User: What surface does this antibody Fv cover on its target, a PDZ domain-containing protein from Blastopirellula marina?

Target: MTSWDLSRQVFGGMRLKDLEPQQRKDLGLSDDQLGLAVRHVGKYGDHAVAQKAGVQVGDVITSIAGIEDNVNESNLLARLANETKRGQEVEVTLLRNGKTQRTNFRLQ

Starting design: VH: EVQLVESGGGLVQPDGSLRLSCAVSGYSDNDFFWINWIRQTPGKGLEWVASVDTDGLASYNPSVKGRITISRDGSKNTFYLQMNSLRAEDTAVYYCAKLDDTDDGPFLGVWGQGTLVTVSS VL: DIQLTQSPSSLSASVGDRVTITCRASKSLTSYGDNYLNWYQQKPGRAPKLLIYAASNLQSGVPSRFSGSGSGTHFTLTISSLQPEDFATYYCQQVKSSLYTFGQGTKVEIK

A model of the two together, with the target as the first chain:
């Protein structure tokens, strides 16, 4: 299973990227807080789940499925693959334009 | 506007190595996309070989297990297919193609002209 | 792996004929009404060119005589009135799995 398929299954089709230390400071994120920038959001079918939930490129994910600790995308994928089930509704907290927003979507 | 040009094909001995290049132009620095290598032979037709995204994350066809590496340079302009331990069955025309992820579906929307790799038997 | 089998492997037809090519998949290429099947045209010595995506969407710049339909494991490409420039090999391709696969091709020749 490729990372593209896994992103569809546990990320609603998002691809995420680490923030640089200065970017984290500018956003007010603590060293132990999750902060991954949305690099890409899938646009079709099973890959568009996060898009339909309103997630946009440039959003910074600070919580997903209750996970809030500072991990990279690969480790986050692995944790979600192990800790969630197909069809589970997950809550996402994100930063956009300095404001916290919440949304949710169902895992595929 | 987006254009892909392959290079690096040629004649190679069995068990040899070859690096193919895919030069990509006509895209914006903000674009996120995948470059795929597809090869074509009369016997096996079109076969997907490997994919790499603009952040360098790669995926491979199991059929090329351990022999092929796809990568990109830091400028995002050129993508590479490093092929090692080449065999007669690797003889093919190799295309690079850009996957377009659209609201109406993903597809290989832009292809290069192809570059021929011949592994002498 | 999702295997794609095209029918026929080759055909001869006259200009003006209606041509239908089928693609059968070993697993469903449909999820919640969304199809993951594309069609490409390839002329000798040239790269494939996208014709149809998501089973039925016509790519920009492709003549309206081309159409696609189907779902599940059965898909068709139709050329309503074959033209001289339609001599080519046609391939279906699935993008349901990231391990992309292609049909073996259908060569269209004019009588």
């Amino acid at each position: 299973m490729t990372s593209w398929d896994l992103s569809r299954q546990v990320f609603g089709g998002m691809r995420l990227k680490d923030l640089e230390p200065q970017q984290r400071k500018d956003l007010g994120l603590s060293d132990d807080q999750l902060g991954l920038a949305v690099r890409h959001v899938g646009k079709y079918g099973d890959h568009a789940v996060a898009q339909k939930a309103g997630v946009q490129v440039g959003d910074v994910i600070t919580s997903i499925a209750g996970i809030e600790d500072n991990v990279n995308e690969s480790n986050l994928l692995a944790r979600l693959a192990n800790e969630t089930k197909r069809g589970q509704e997950v809550e996402v907290t994100l930063l956009r334009n300095g404001k916290t927003q919440r949304t949710n979507f169902r895992l595929q | 506007e987006v254009q892909l040009v392959e290079s690096g094909g040629g004649l190679v001995q069995p068990d040899g190595s070859l690096r193919l290049s895919c030069a990509v132009s006509g895209y914006s620095d903000n674009d996120f996309f995948w470059i795929n290598w597809i090869r074509q032979t009369p016997g096996k037709g079109l076969e997907w070989v490997a994919s790499v995204d603009t952040d360098g994350l790669a995926s491979y066809n199991p059929s090329v297990k351990g022999r092929i590496t796809i990568s990109r340079d830091g400028s995002k302009n050129t993508f590479y297919l490093q092929m090692n331990s080449l065999r007669a069955e690797d003889t093919a025309v190799y295309y690079c193609a850009k996957l377009d992820d659209t609201d109406d579906g993903p597809f290989l929307g832009v292809w290069g002209q192809g570059t021929l790799v011949t592994v002498s038997s | 792996d999702i295997q794609l089998t095209q029918s026929p492997s080759s055909l001869s037809a006259s200009v003006g004929d209606r041509v239908t090519i089928t693609c059968r998949a070993s697993k469903s290429l449909t999820s919640y009404g969304d199809n993951y099947l594309n069609w490409y045209q390839q002329k000798p010595g040239r790269a494939p060119k996208l014709l149809i995506y998501a089973a039925s969407n016509l790519q920009s710049g492709v003549p309206s005589r081309f159409s696609g339909s189907g779902s599940g494991t059965h898909f068709t490409l139709t050329i309503s009135s074959l033209q001289p420039e339609d001599f080519a090999t046609y391939y279906c391709q699935q993008v349901k799995s990231s391990l992309y696969t292609f049909g073996q091709g259908t060569k269209v020749e004019i009588k």

Advisor: It covers the N-terminal stretch around Trp4, a basic strand surface including Arg15 and Arg39, and the loop carrying Tyr44 and Asp46. Binder residues are marked HC or LC for heavy or light chain, unmarked residues are the target's, and numbering is sequential along each chain. All structures and binding outcomes are computed, not measured in a lab.

User: Does the Fv bind better with tyrosine in place of HC Leu57?

Advisor: No, it is predicted to bind far worse. This CDR-H2 leucine rests against Ser3. A larger ring may not fit, but the variant yields no reliable pose to check that against.

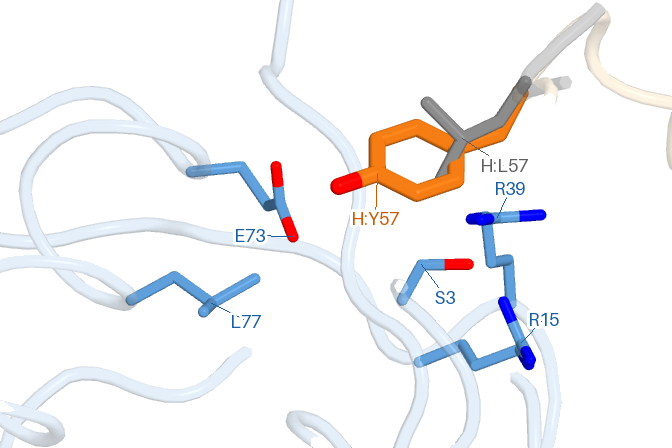
Tyrosine (orange) in place of HC Leu57 (gray), with target residues including Ser3, Arg15 and Arg39 in blue. Each close-up shows one of several predicted models, with close polar atoms joined by dashes; a bond that most other predictions lack is treated as absent in the text.

User: Is serine in place of HC Asp103 an improvement on the starting design?

Advisor: Yes, a predicted improvement, and it becomes the current lead. The CDR-H3 aspartate grazes Lys43, Tyr44 and Gln51, while serine grazes only the first two. Such faint contacts don't explain the gain.

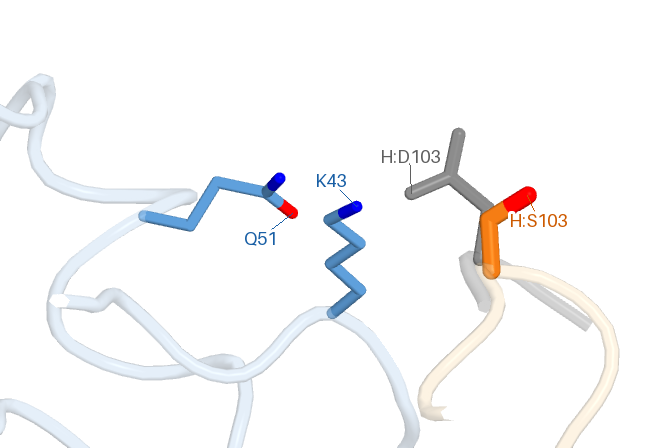
Serine in place of HC Asp103, with target Lys43 and Gln51.

User: Should leucine in place of LC Lys96 be avoided?

Advisor: Yes, predicted binding drops. The CDR-L3 lysine brushes Asp5, and leucine brushes Asp5 and Arg8. Elsewhere, LC Ala54 meets Tyr44, and HC Lys76 comes near the similarly charged Arg39. That repulsion, or losing a positive charge near Asp5, may be the cost.

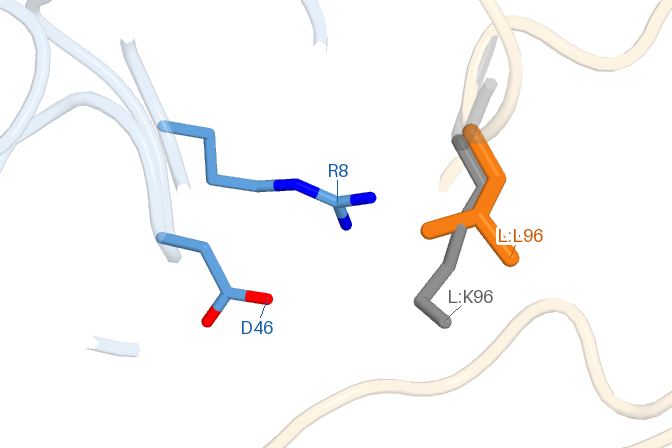
Leucine in place of LC Lys96, with target Arg8 and Asp46.

User: Is binding better with serine in place of LC Leu99?

Advisor: No, it is predicted to be about the same, so leucine stays. Neither side chain keeps a consistent contact with the target from this CDR-L3 position.

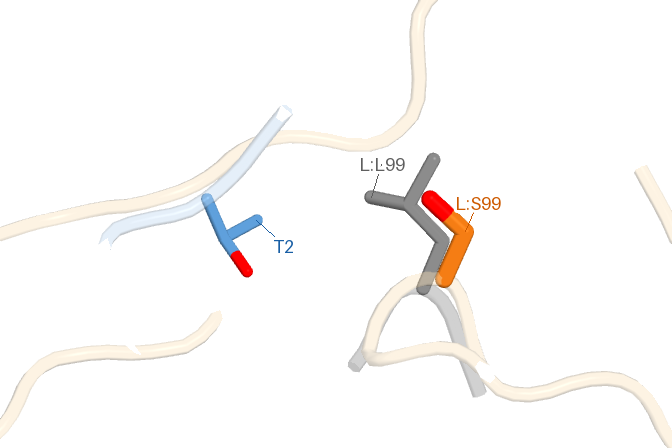
Serine in place of LC Leu99, with target Thr2.

User: Does proline in place of LC Asn35 improve on the current lead?

Advisor: No, they are modelled as roughly equal, and asparagine stays. Both CDR-L1 residues make a backbone hydrogen bond to Tyr44, which may be why the side chain matters little.

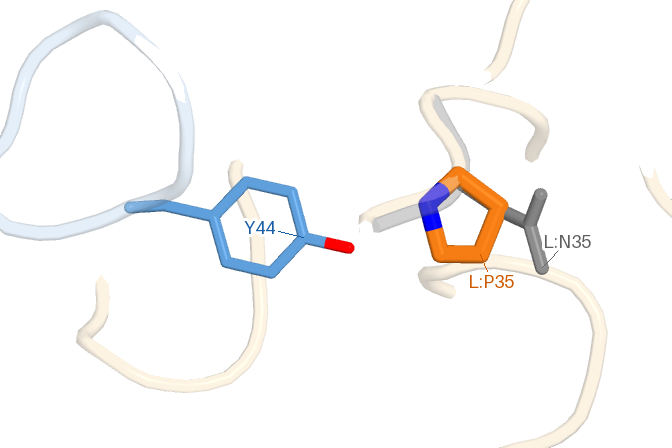
Proline in place of LC Asn35, with target Tyr44.

User: Should I avoid isoleucine in place of HC Phe32?

Advisor: Yes, computed binding falls. The CDR-H1 phenylalanine lies against Arg39 and His40, and so does isoleucine. A flat ring plausibly matches their planar groups better than a branched chain does.

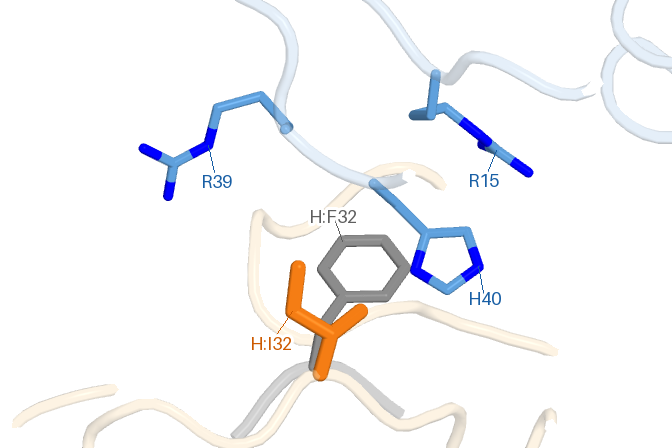
Isoleucine in place of HC Phe32, with target Arg15, Arg39 and His40.

User: Does the Fv bind better with aspartate in place of LC Ser31?

Advisor: No, the prediction is far worse. This CDR-L1 serine hydrogen-bonds to Asp46, whereas aspartate presses a second negative charge against it, making repulsion the likely cause. HC Asp55 also loses its packing against Arg39.

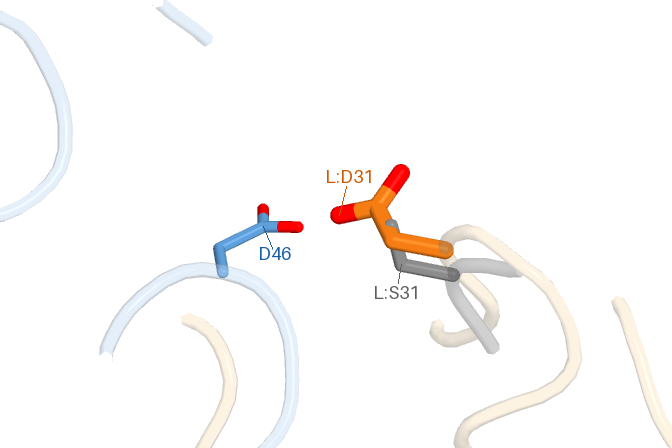
Aspartate in place of LC Ser31, with target Asp46.

User: Is leucine in place of LC Tyr32 an improvement?

Advisor: No, predicted binding is roughly equal, and the current lead stands. Either CDR-L1 residue only skims Asp46 and Gln108. HC Asp55 loses its packing against Arg39 here too, so that loss alone probably doesn't explain the previous round.

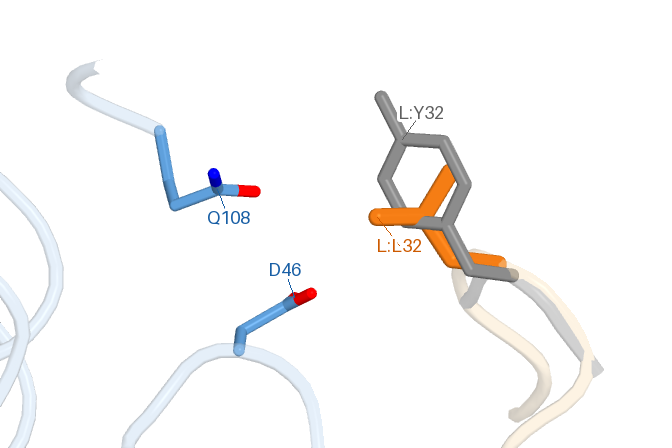
Leucine in place of LC Tyr32, with target Asp46 and Gln108.

User: Should glutamate in place of HC Asp55 be avoided?

Advisor: No, it boosts predicted binding and is carried forward. The CDR-H2 aspartate lies against Arg39 and forms a salt bridge with it. Glutamate does the same with both Arg39 and Lys17, its extra methylene apparently letting one acid reach two basic residues.

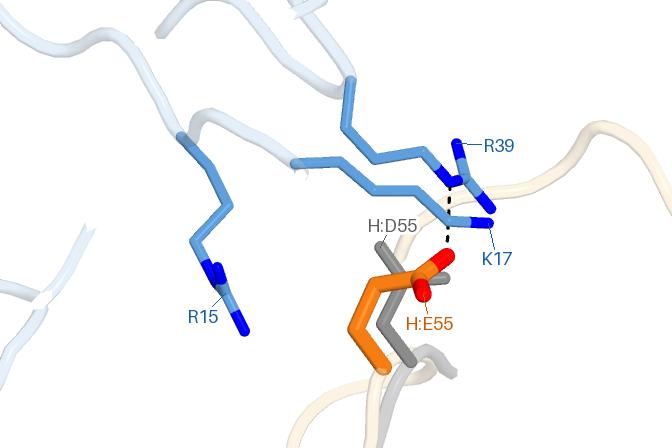
Glutamate in place of HC Asp55, with target Arg15, Lys17 and Arg39.

User: Is binding better with proline in place of LC Ser98?

Advisor: Yes, it is predicted to be better, and the change joins the current lead. The CDR-L3 serine touches Thr2 and hydrogen-bonds to Asp5 through backbone and side chain. Proline gives up those bonds and sits against Met1 and Asp5, while HC Trp48 and LC Tyr100 gain contact with Thr2, and HC Glu55 with Arg15. A stiffer loop may seat the surrounding interface more snugly.

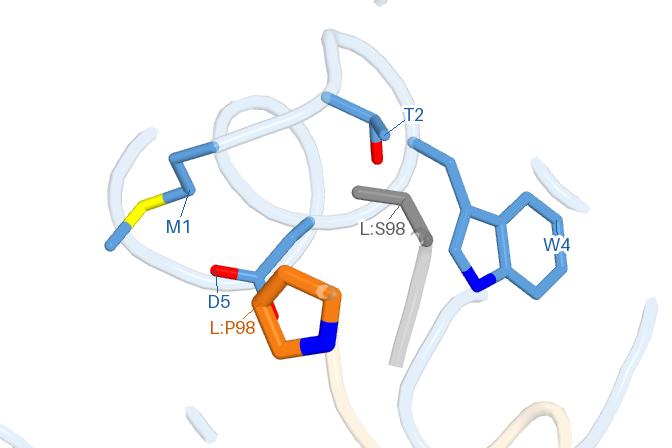
Proline in place of LC Ser98, with target Met1, Thr2, Trp4 and Asp5.

User: Does serine in place of LC Tyr36 improve on the current lead?

Advisor: No, it is a large predicted step backward. The CDR-L1 tyrosine leans on Tyr44 and hydrogen-bonds to the Asp46 backbone, while serine hardly reaches Tyr44. Some contacts form elsewhere, but hydrogen bonds from HC Asp53 to Ser3 and HC Ser59 to Thr2 disappear. The tyrosine seems to anchor the Fv on this loop.

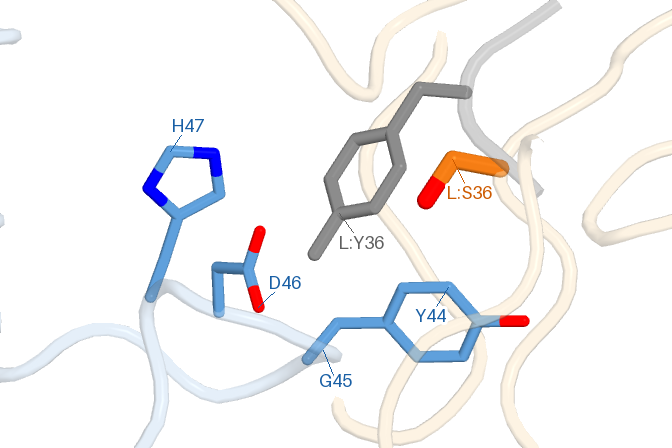
Serine in place of LC Tyr36, with target Tyr44, Gly45, Asp46 and His47.

User: Should I avoid glutamate in place of HC Ser103?

Advisor: Not necessarily; it is predicted to be neutral, though serine stays. Glutamate settles against Lys43, where serine only grazes Lys43 and Tyr44. Since this acid is tolerated, serine's earlier advantage over aspartate is unlikely to come simply from removing charge.

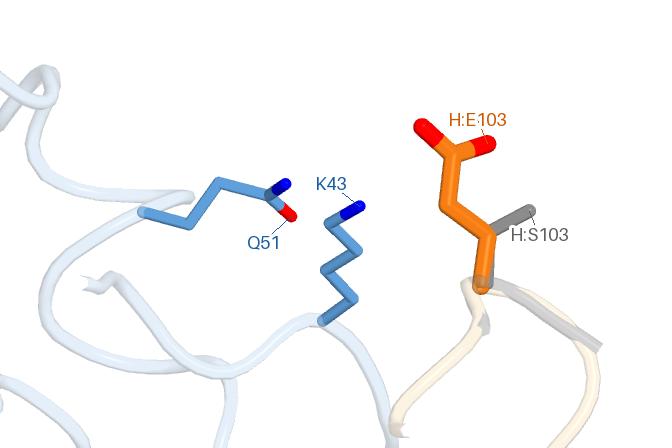
Glutamate in place of HC Ser103, with target Lys43 and Gln51.

User: Does the Fv bind better with phenylalanine in place of HC Leu57?

Advisor: No, modelled binding is far worse. The ring keeps leucine's contact with Ser3 and adds Leu6 and Arg15, but HC Glu55 stops packing against Arg15 and HC Ser59 loses its hydrogen bond to the Thr2 backbone. Together with the tyrosine round, this suggests that aromatic bulk here unsettles neighbouring contacts.

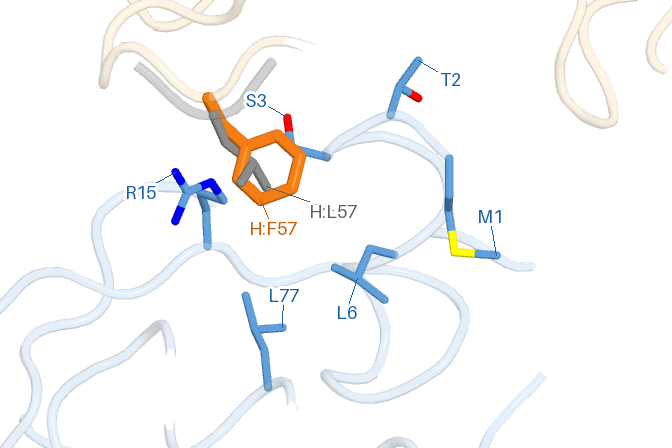
Phenylalanine in place of HC Leu57, with target residues including Ser3, Leu6 and Arg15.

User: Is phenylalanine in place of HC Leu99 an improvement?

Advisor: Yes, a predicted improvement, and it becomes the current lead. The CDR-H3 leucine has no lasting target contact, whereas phenylalanine reaches Trp4, probably filling space beside the indole ring. HC Asp101 also gains a hydrogen bond to Trp4. The bond from HC Ser59 to Thr2 is lost, so it appears dispensable.

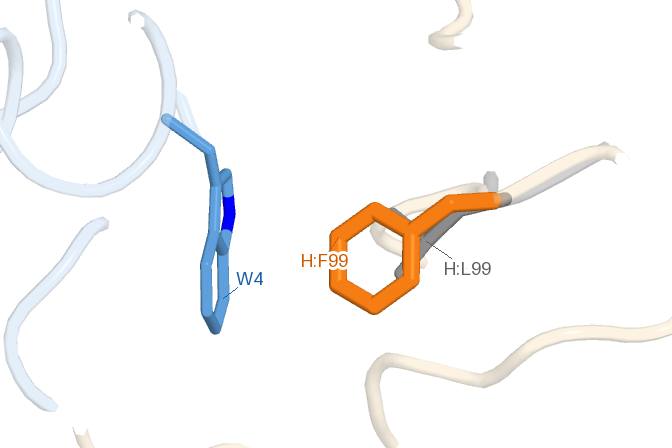
Phenylalanine in place of HC Leu99, with target Trp4.

User: Should asparagine in place of HC Asp53 be avoided?

Advisor: Yes, predicted binding drops steeply. The CDR-H2 aspartate hydrogen-bonds to Ser3 and forms a salt bridge with Arg15. Asparagine is similar in size but neutral, which points to the charge, although there is no dependable pose to confirm it.

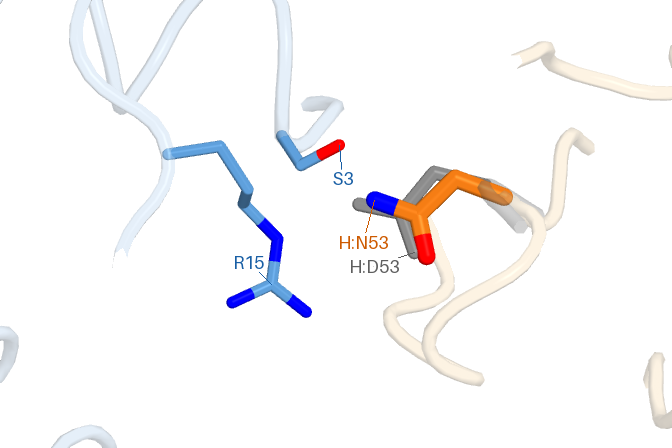
Asparagine in place of HC Asp53, overlaid on the earlier design's pose, with target Ser3 and Arg15.

User: Is binding better with arginine in place of HC Ser59?

Advisor: No, it is expected to be far worse. The CDR-H2 serine nestles against Thr2, while arginine finds no stable partner. Hydrogen bonds from HC Asp31 to Arg39 and HC Asp53 to Ser3 vanish, as does HC Glu55's packing against Lys17. The long, charged side chain may push the target out of position.

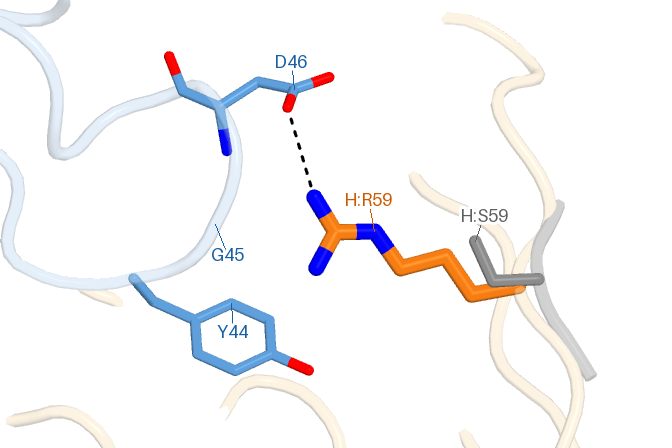
Arginine in place of HC Ser59, with the earlier binder overlaid on the new pose and target Tyr44, Gly45 and Asp46 shown.

User: Which design is best overall?

Advisor: The one carrying HC Glu55, HC Phe99, HC Ser103 and LC Pro98. It is predicted to bind far better than the start, with a confidently modelled interface.

Final design: VH: EVQLVESGGGLVQPDGSLRLSCAVSGYSDNDFFWINWIRQTPGKGLEWVASVDTEGLASYNPSVKGRITISRDGSKNTFYLQMNSLRAEDTAVYYCAKFDDTSDGPFLGVWGQGTLVTVSS VL: DIQLTQSPSSLSASVGDRVTITCRASKSLTSYGDNYLNWYQQKPGRAPKLLIYAASNLQSGVPSRFSGSGSGTHFTLTISSLQPEDFATYYCQQVKSPLYTFGQGTKVEIK

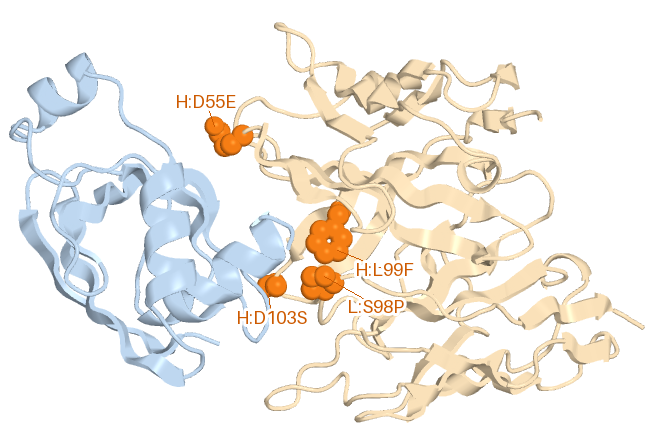
The final complex, with the target pale blue, the binder pale orange and the changed side chains as orange spheres.

User: What does this target want from a binder?

Advisor: The predictions favor acids facing the basic strands: HC Asp53 for Arg15, and the longer HC Glu55 for Lys17 and Arg39. They favor aromatic rings against flat side chains, with HC Phe32 on Arg39 and His40, HC Phe99 on Trp4, and LC Tyr36 on Tyr44. LC Pro98 suits the N-terminal stretch, and serine or glutamate is preferred to aspartate at HC position 103.

They disfavor aromatics in place of HC Leu57, arginine in place of HC Ser59, leucine in place of LC Lys96, neutralizing HC Asp53 and shrinking LC Tyr36. Opposite Asp46, they favor the small hydrogen-bond donor LC Ser31 over an acid.